User: The target is dihydrofolate reductase from Clostridiaceae, an enzyme of folate metabolism, and the binder is a 77-residue minibinder.

Target sequence: MLSIIVAVAENNVIGGDNTLLWHIPEDLKRFKAITSGNTIVMGRKTFESLPGVLPNRKHVIITRDKSYTVDNENVEVIHSLSEVINKYKNSSETAFIIGGGEIYAQLIHNVDKLFLTKVFKSFDGDTSFPQIDSEEFSVDFESEIFTCEKSGLKYQFVDLVRK

Starting binder: MDEEELIEKLLEYWRNGEYEEFRENMEEYAYEYSNGDSEIYDEIIKELNSPGFQRFFFDSDEDDFRKFLKKLLKKIR

A model of the two together, with the target as the first chain:
Amino acid sequence: MLSIIVAVAENNVIGGDNTLLWHIPEDLKRFKAITSGNTIVMGRKTFESLPGVLPNRKHVIITRDKSYTVDNENVEVIHSLSEVINKYKNSSETAFIIGGGEIYAQLIHNVDKLFLTKVFKSFDGDTSFPQIDSEEFSVDFESEIFTCEKSGLKYQFVDLVRK
Amino acid sequence: MDEEELIEKLLEYWRNGEYEEFRENMEEYAYEYSNGDSEIYDEIIKELNSPGFQRFFFDSDEDDFRKFLKKLLKKIR
């Protein structure tokens, strides 16, 4: 099973320059709870933003650079999108695409499920999530709207499944 | 405050999930001890405010986070 997990602003922004645009502790806890014990799939820039590997998760890095290697038993480097699709789309193993924006855009049409966090504010940023086609995905779950205690930022968890 | 006392103080914020308190205290230390080197301070600020760090803060185990802290403090010195 291949899925996306992402937090998206009202204007579809998912990131800016070199900083995360918001801090939502409950979203970070949700990320950990959903992805723990599973594979996480990411581009090279996303992997390199991590100070270290995340526990209890296999890391799969997609890069066109065939000389790129990582010396860690929990990290696999692959060089094509079709490798990810062939391995996980019809597998009992679950893989979560965690970014960045280029990887989301390239794989969205091949995932079974989207785990969205809708952030109810617009932000300035250089990276956006692709438009979600309502003919391709339908709502499977919607949480209540929460408010982040410190920032007052409103957000909602929305799960979409492939039609 | 010596390095071990600082590490244990920062680890306590981490153990309690106090991300903003950790970040603010680490940024203050970096400002005070970078000795006017804005490149070192800016590098620390950039790392602490990255999406990858936020995930690592909530997901890492104590041994890995302690190693990260020691590496980070060495950049300042």

What does the site look like?

Reply: The target offers a hydrophobic surface including L20, L28, F31, L50 and L54, along with H23 and the basic residues K29, K32, R57 and K150. The binder meets it mainly through helix 4. All structures and binding effects here are computed estimates that only experiments could confirm.

User: Mutations are all in the binder, and the baseline is the best design so far. Which way would E21→M + K46→D + Q54→E + R55→F move binding?

Reply: Downward, by prediction. The binder loses E21's salt bridge to target K150 and K46's contact with target N18. E54 keeps the glutamine's contacts, and F55 reaches target L28 as well as F31. The lost bridge or an acid beside leucines may be costly, but neither is tested alone.

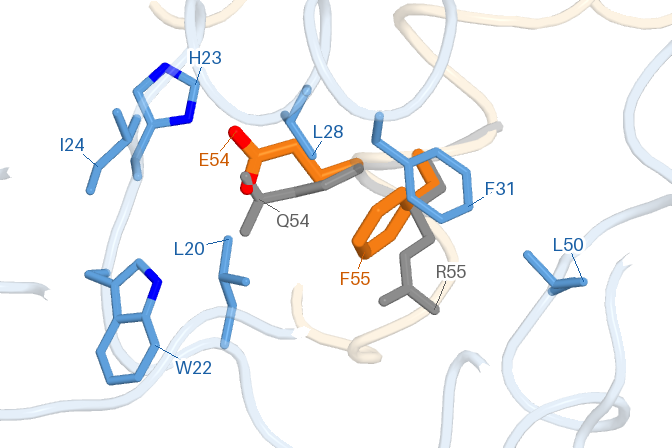
Q54→E and R55→F near target L20, H23, L28 and F31, with old side chains gray, new ones orange and target residues blue. Dashes in these pictures mark polar contacts in a single prediction; some don't hold up in repeat predictions, and the text doesn't count them.

User: How does E21→Y + K46→S + S50→W + Q54→H change affinity?

Reply: It is predicted to lower it sharply, and the binder has no reliable placement. The mutations remove the acid that pairs with target K150, replace the glutamine that hydrogen-bonds to target H23, and put tryptophan where serine only grazes target N18 and S49. Crowding is plausible, but there are no new contacts to judge by.

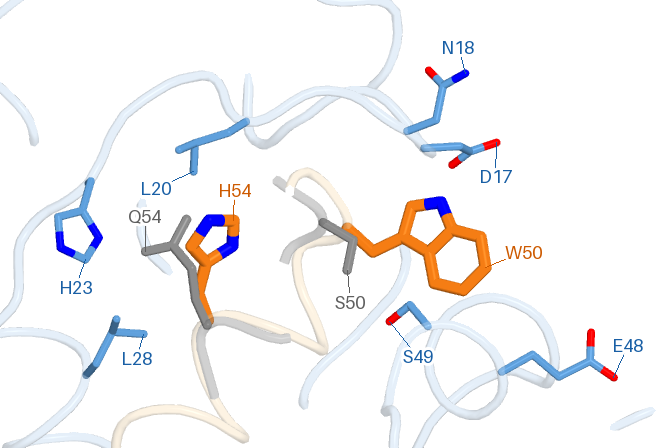
Q54→H and S50→W near target N18, L20, H23 and S49.

User: Is R55→I beneficial, detrimental or neutral?

Reply: Neutral, as modelled. Arginine lies against target F31, and isoleucine adds target L50 and L54. A hydrophobic side chain suits those neighbors, yet the extra contact brings no clear gain, so the starting design remains the baseline.

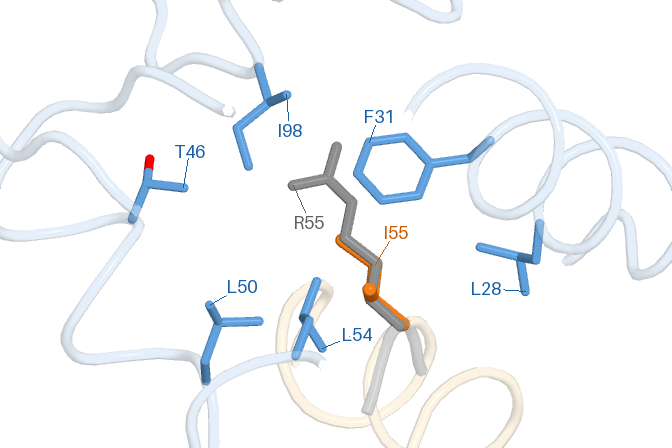
R55→I near target F31, L50 and L54.

User: Where would Y19→W + P51→L + R55→E + F56→Y take binding?

Reply: Far downward in the prediction, with no dependable bound arrangement. In the baseline, Y19 meets target H23, the binder's P51 skims target L20, and F56 covers target P51, G52 and L54. Losing proline could alter the start of helix 4, and glutamate may sit poorly by target F31, but the cause is unresolved.

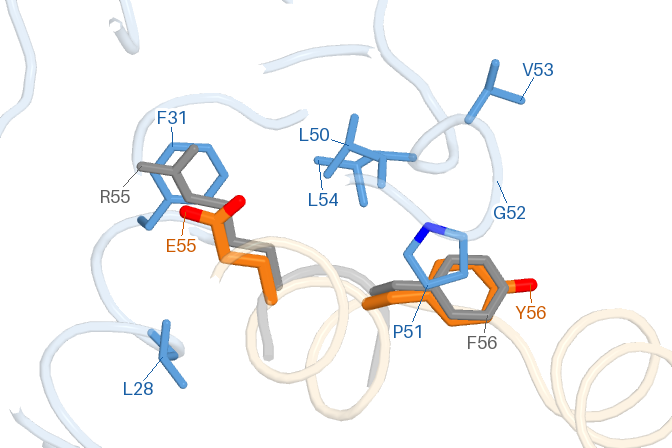
F56→Y and R55→E near target F31, P51, G52 and L54.

User: What does Y19→F + R23→K + F56→Y do to affinity?

Reply: It probably raises it, by the model's estimate. F19 keeps target H23 and adds L20, which may suit a ring without a hydroxyl. The binder's K23 brushes target L20, where arginine had no lasting contact. Y56 stays on target P51 and G52 but leaves L54, which the binder's R55 picks up. The credit cannot be divided, and all three mutations enter the baseline.

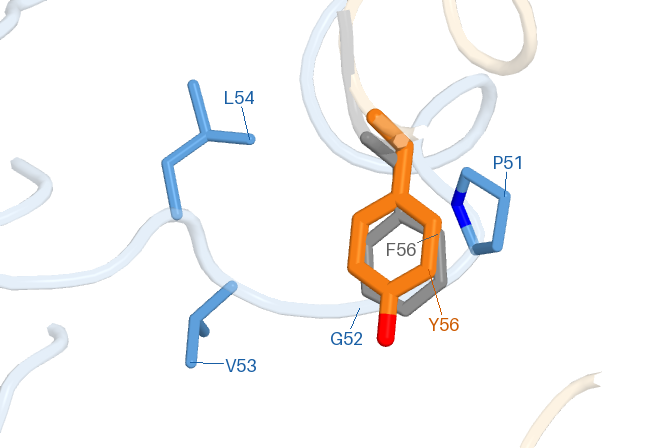
F56→Y near target P51, G52 and L54.

User: Which label fits G17→E?

Reply: Beneficial, as predicted. The loop glycine has no stable contact, whereas glutamate forms a salt bridge with target K29, and the binder's F58 now reaches that lysine too. Pairing opposite charges likely explains the gain. E17 joins the baseline.

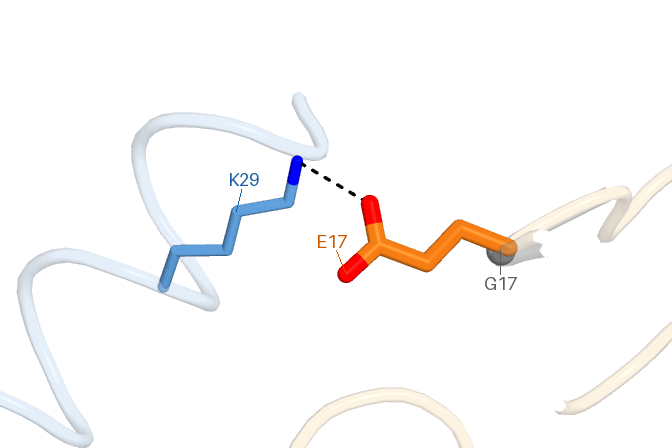
G17→E beside target K29.

User: In what direction, if any, would Y41→A move binding?

Reply: It is expected to stay put. Neither side chain at this helix 3 position holds on to the target, so the baseline keeps tyrosine.

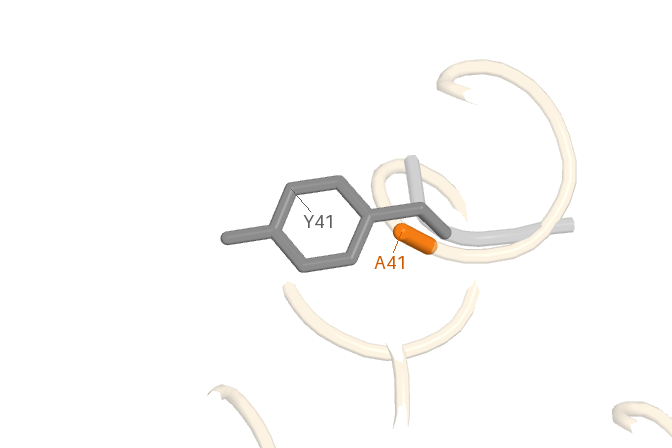
Y41→A, with no target residue close enough to draw.

User: How does G52→L affect affinity?

Reply: It probably lowers predicted affinity. The binder's glycine lightly touches target S49, L50 and P51, while leucine presses against target T46, S49 and L50. The binder's K46 regains target N18, but its P51 loses target N18, T19 and L20. The added bulk seems to shift the start of helix 4, so glycine stays.

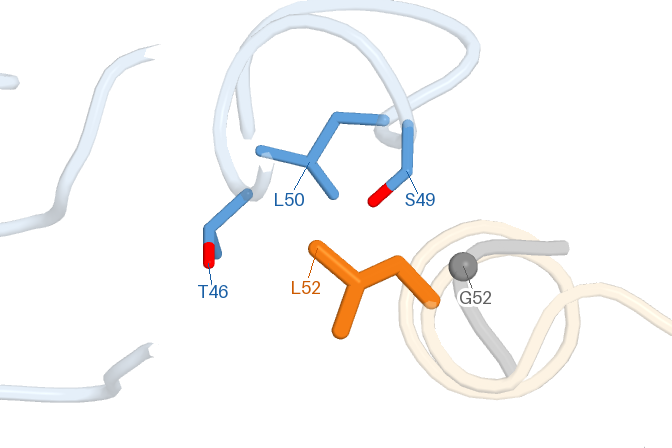
G52→L near target T46, S49 and L50.

User: How would you label Q54→A + F58→Y + S60→A + D61→T?

Reply: Beneficial, in the model. A54 still meets target L20 and L28 but gives up glutamine's hydrogen bonds to target H23 and the W22 backbone. Y58 keeps the ring's contacts with target H23, P25, L28 and K29 and adds its own hydrogen bond to H23. A60 only skims target P55, while T61 settles against it more fully than aspartate does. The binder's R55 also trades target L54 for I98, hydrogen-bonding to its backbone. Tyrosine may take over glutamine's polar role, though no mutation is isolated. All four are carried forward.

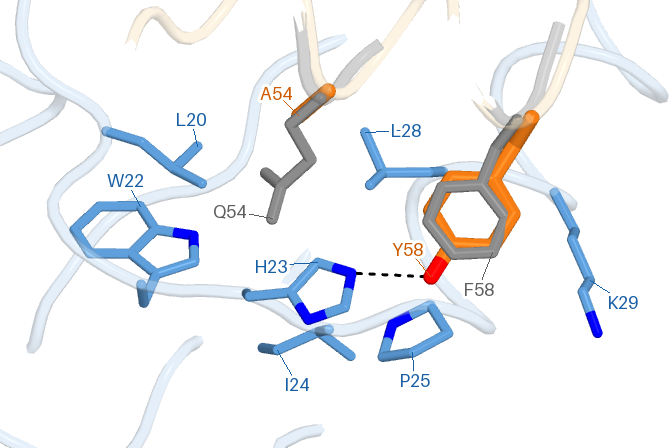
F58→Y and Q54→A near target L20, H23, P25, L28 and K29.

User: Which way does N16→K + S38→P + R55→I push binding?

Reply: Neither way, by prediction. Binder positions 16 and 38 stay clear of the target. I55 keeps target F31 and exchanges arginine's hold on I98 for L50 and L54, apparently an even trade. The baseline stands.

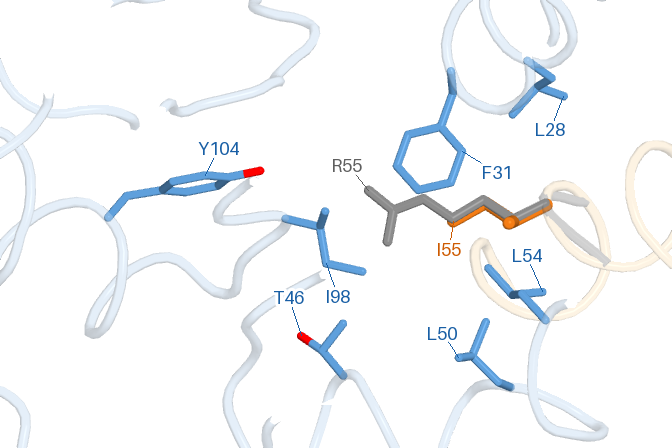
R55→I near target F31, L50, L54 and I98.

User: And affinity with K46→N + G52→K + D59→E?

Reply: The computed affinity drops steeply. Binder position 46 has no lasting contact either way, and E59 keeps aspartate's salt bridge to target R57. K52 lies against target S49 and L50 and hydrogen-bonds to the E48 backbone. Despite some new contacts elsewhere, the binder's F19 leaves target L20, its N49 loses a backbone hydrogen bond to L20, and its P51 leaves target T19. As with leucine, bulk at 52 may displace the binder, though the other mutations could contribute.

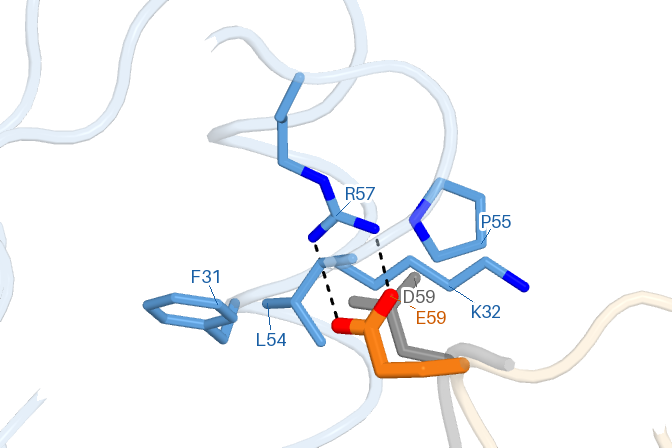
D59→E near target K32, L54 and R57.

User: Beneficial, detrimental or neutral for Y29→F?

Reply: Predicted to be neutral. This helix 2 ring does not engage the target with or without its hydroxyl, and the mutation is not kept.

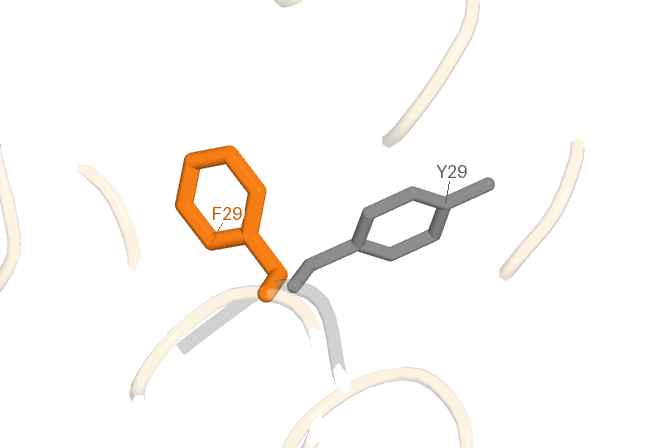
Y29→F, with no target residue within drawing range.

User: Would R55→I alone move binding from the present baseline?

Reply: It is modelled as staying put. Isoleucine again gives up target I98 for L50 and L54 while keeping F31. This suggests that either side chain serves here, and arginine stays.

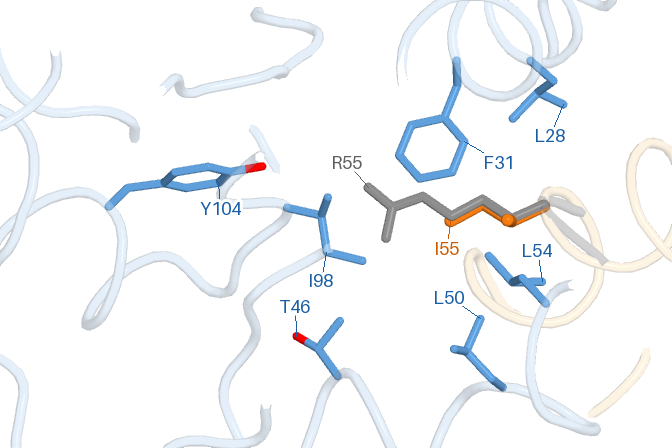
R55→I among target F31, L50, L54 and I98.

User: How does D37→N change affinity?

Reply: It probably leaves predicted affinity unchanged. The mutation removes a charge from a binder loop position with no steady partner on the target. The baseline keeps aspartate.

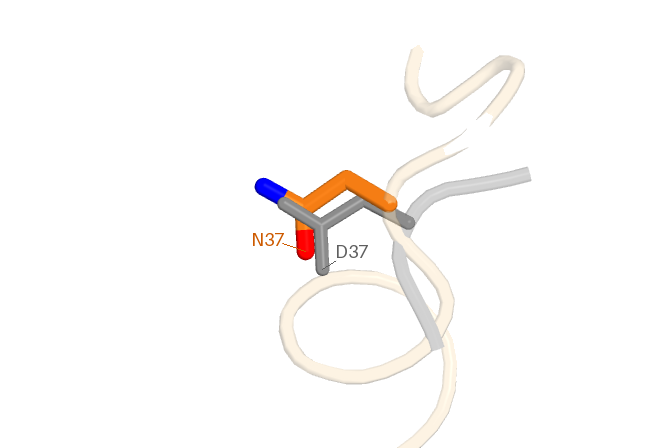
D37→N, with no target residue near enough to show.

User: What label does E3→L get?

Reply: Neutral, by computation. Neither the acid nor the leucine in helix 1 engages the target, so the baseline is unchanged.

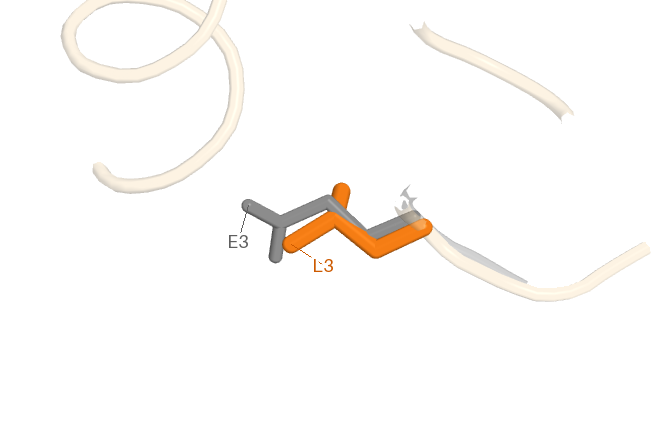
E3→L, with no target residue close enough to appear.

User: In what direction would E17→D + F19→Y + F53→Q + D59→E move binding?

Reply: Strongly downward, in the prediction. D17 and E59 keep the salt bridges to target K29 and R57, and Q53 still meets target P51, though without an aromatic ring. Y19 keeps target H23 but loses L20. The binder's R55 leaves target I98 and its T61 leaves target P55, while hydrogen bonds appear to target H23 and K32. Poorer hydrophobic packing may contribute, but the contacts do not fully explain so large a drop.

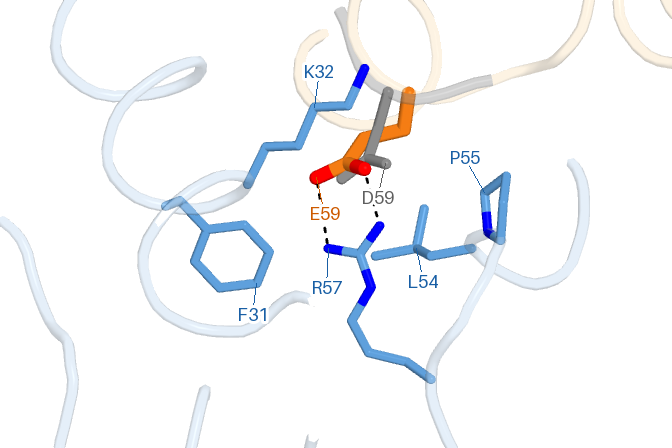
D59→E beside target K32, L54 and R57.

User: What does E43→M do to affinity?

Reply: Probably nothing, as modelled. Neither residue at this helix 3 position makes lasting contact with the target, and glutamate stays.

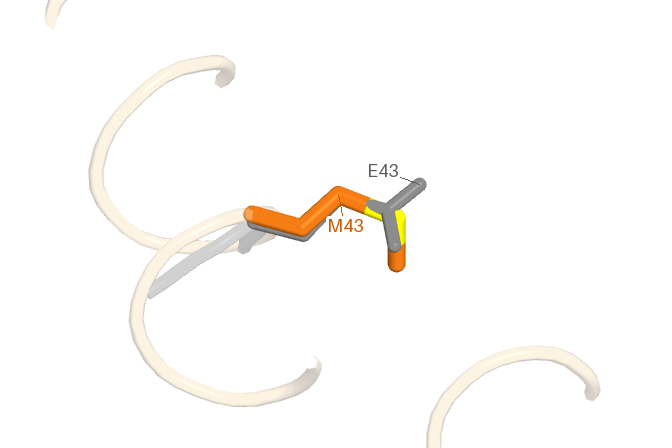
E43→M, with no target residue near enough to draw.

User: Which design comes out best overall?

Reply: The one carrying G17→E + Y19→F + R23→K + Q54→A + F56→Y + F58→Y + S60→A + D61→T. It is predicted to bind far better than the start, with a confidently modelled interface.

Final binder: MDEEELIEKLLEYWRNEEFEEFKENMEEYAYEYSNGDSEIYDEIIKELNSPGFARYFYDATEDDFRKFLKKLLKKIR

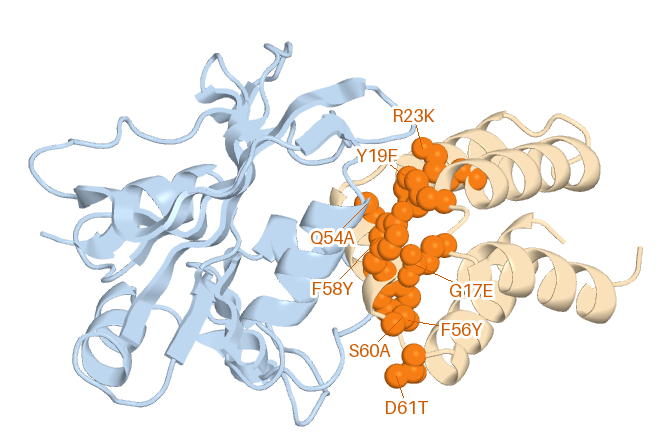
The whole final complex, with the target pale blue, the binder pale orange and side chains that differ from the start as orange spheres.

User: What does this target want from a binder?

Reply: The predictions favor a close-fitting helix 4. That means the binder's P51 against target N18, T19 and L20, glycine at 52, and aromatic rings at 53, 56 and 68 around target P51. Position 55 takes arginine or isoleucine beside target F31. A small A54 by target L20 and L28, Y58 bonding to target H23 and T61 on target P55 are favored as part of a group, as is F19 on target L20 and H23. The binder's N49 adds a backbone hydrogen bond to target L20.

Around this core, the predictions favor binder acids facing target bases: E17 with K29, E21 with K150 and D59 with R57. Only E17's benefit is shown in isolation.

They argue most clearly against bulk at binder position 52. D59→E also deserves caution, since both candidates carrying it fare much worse, although it is never tested alone. The mutations tried away from the interface offer no predicted gain.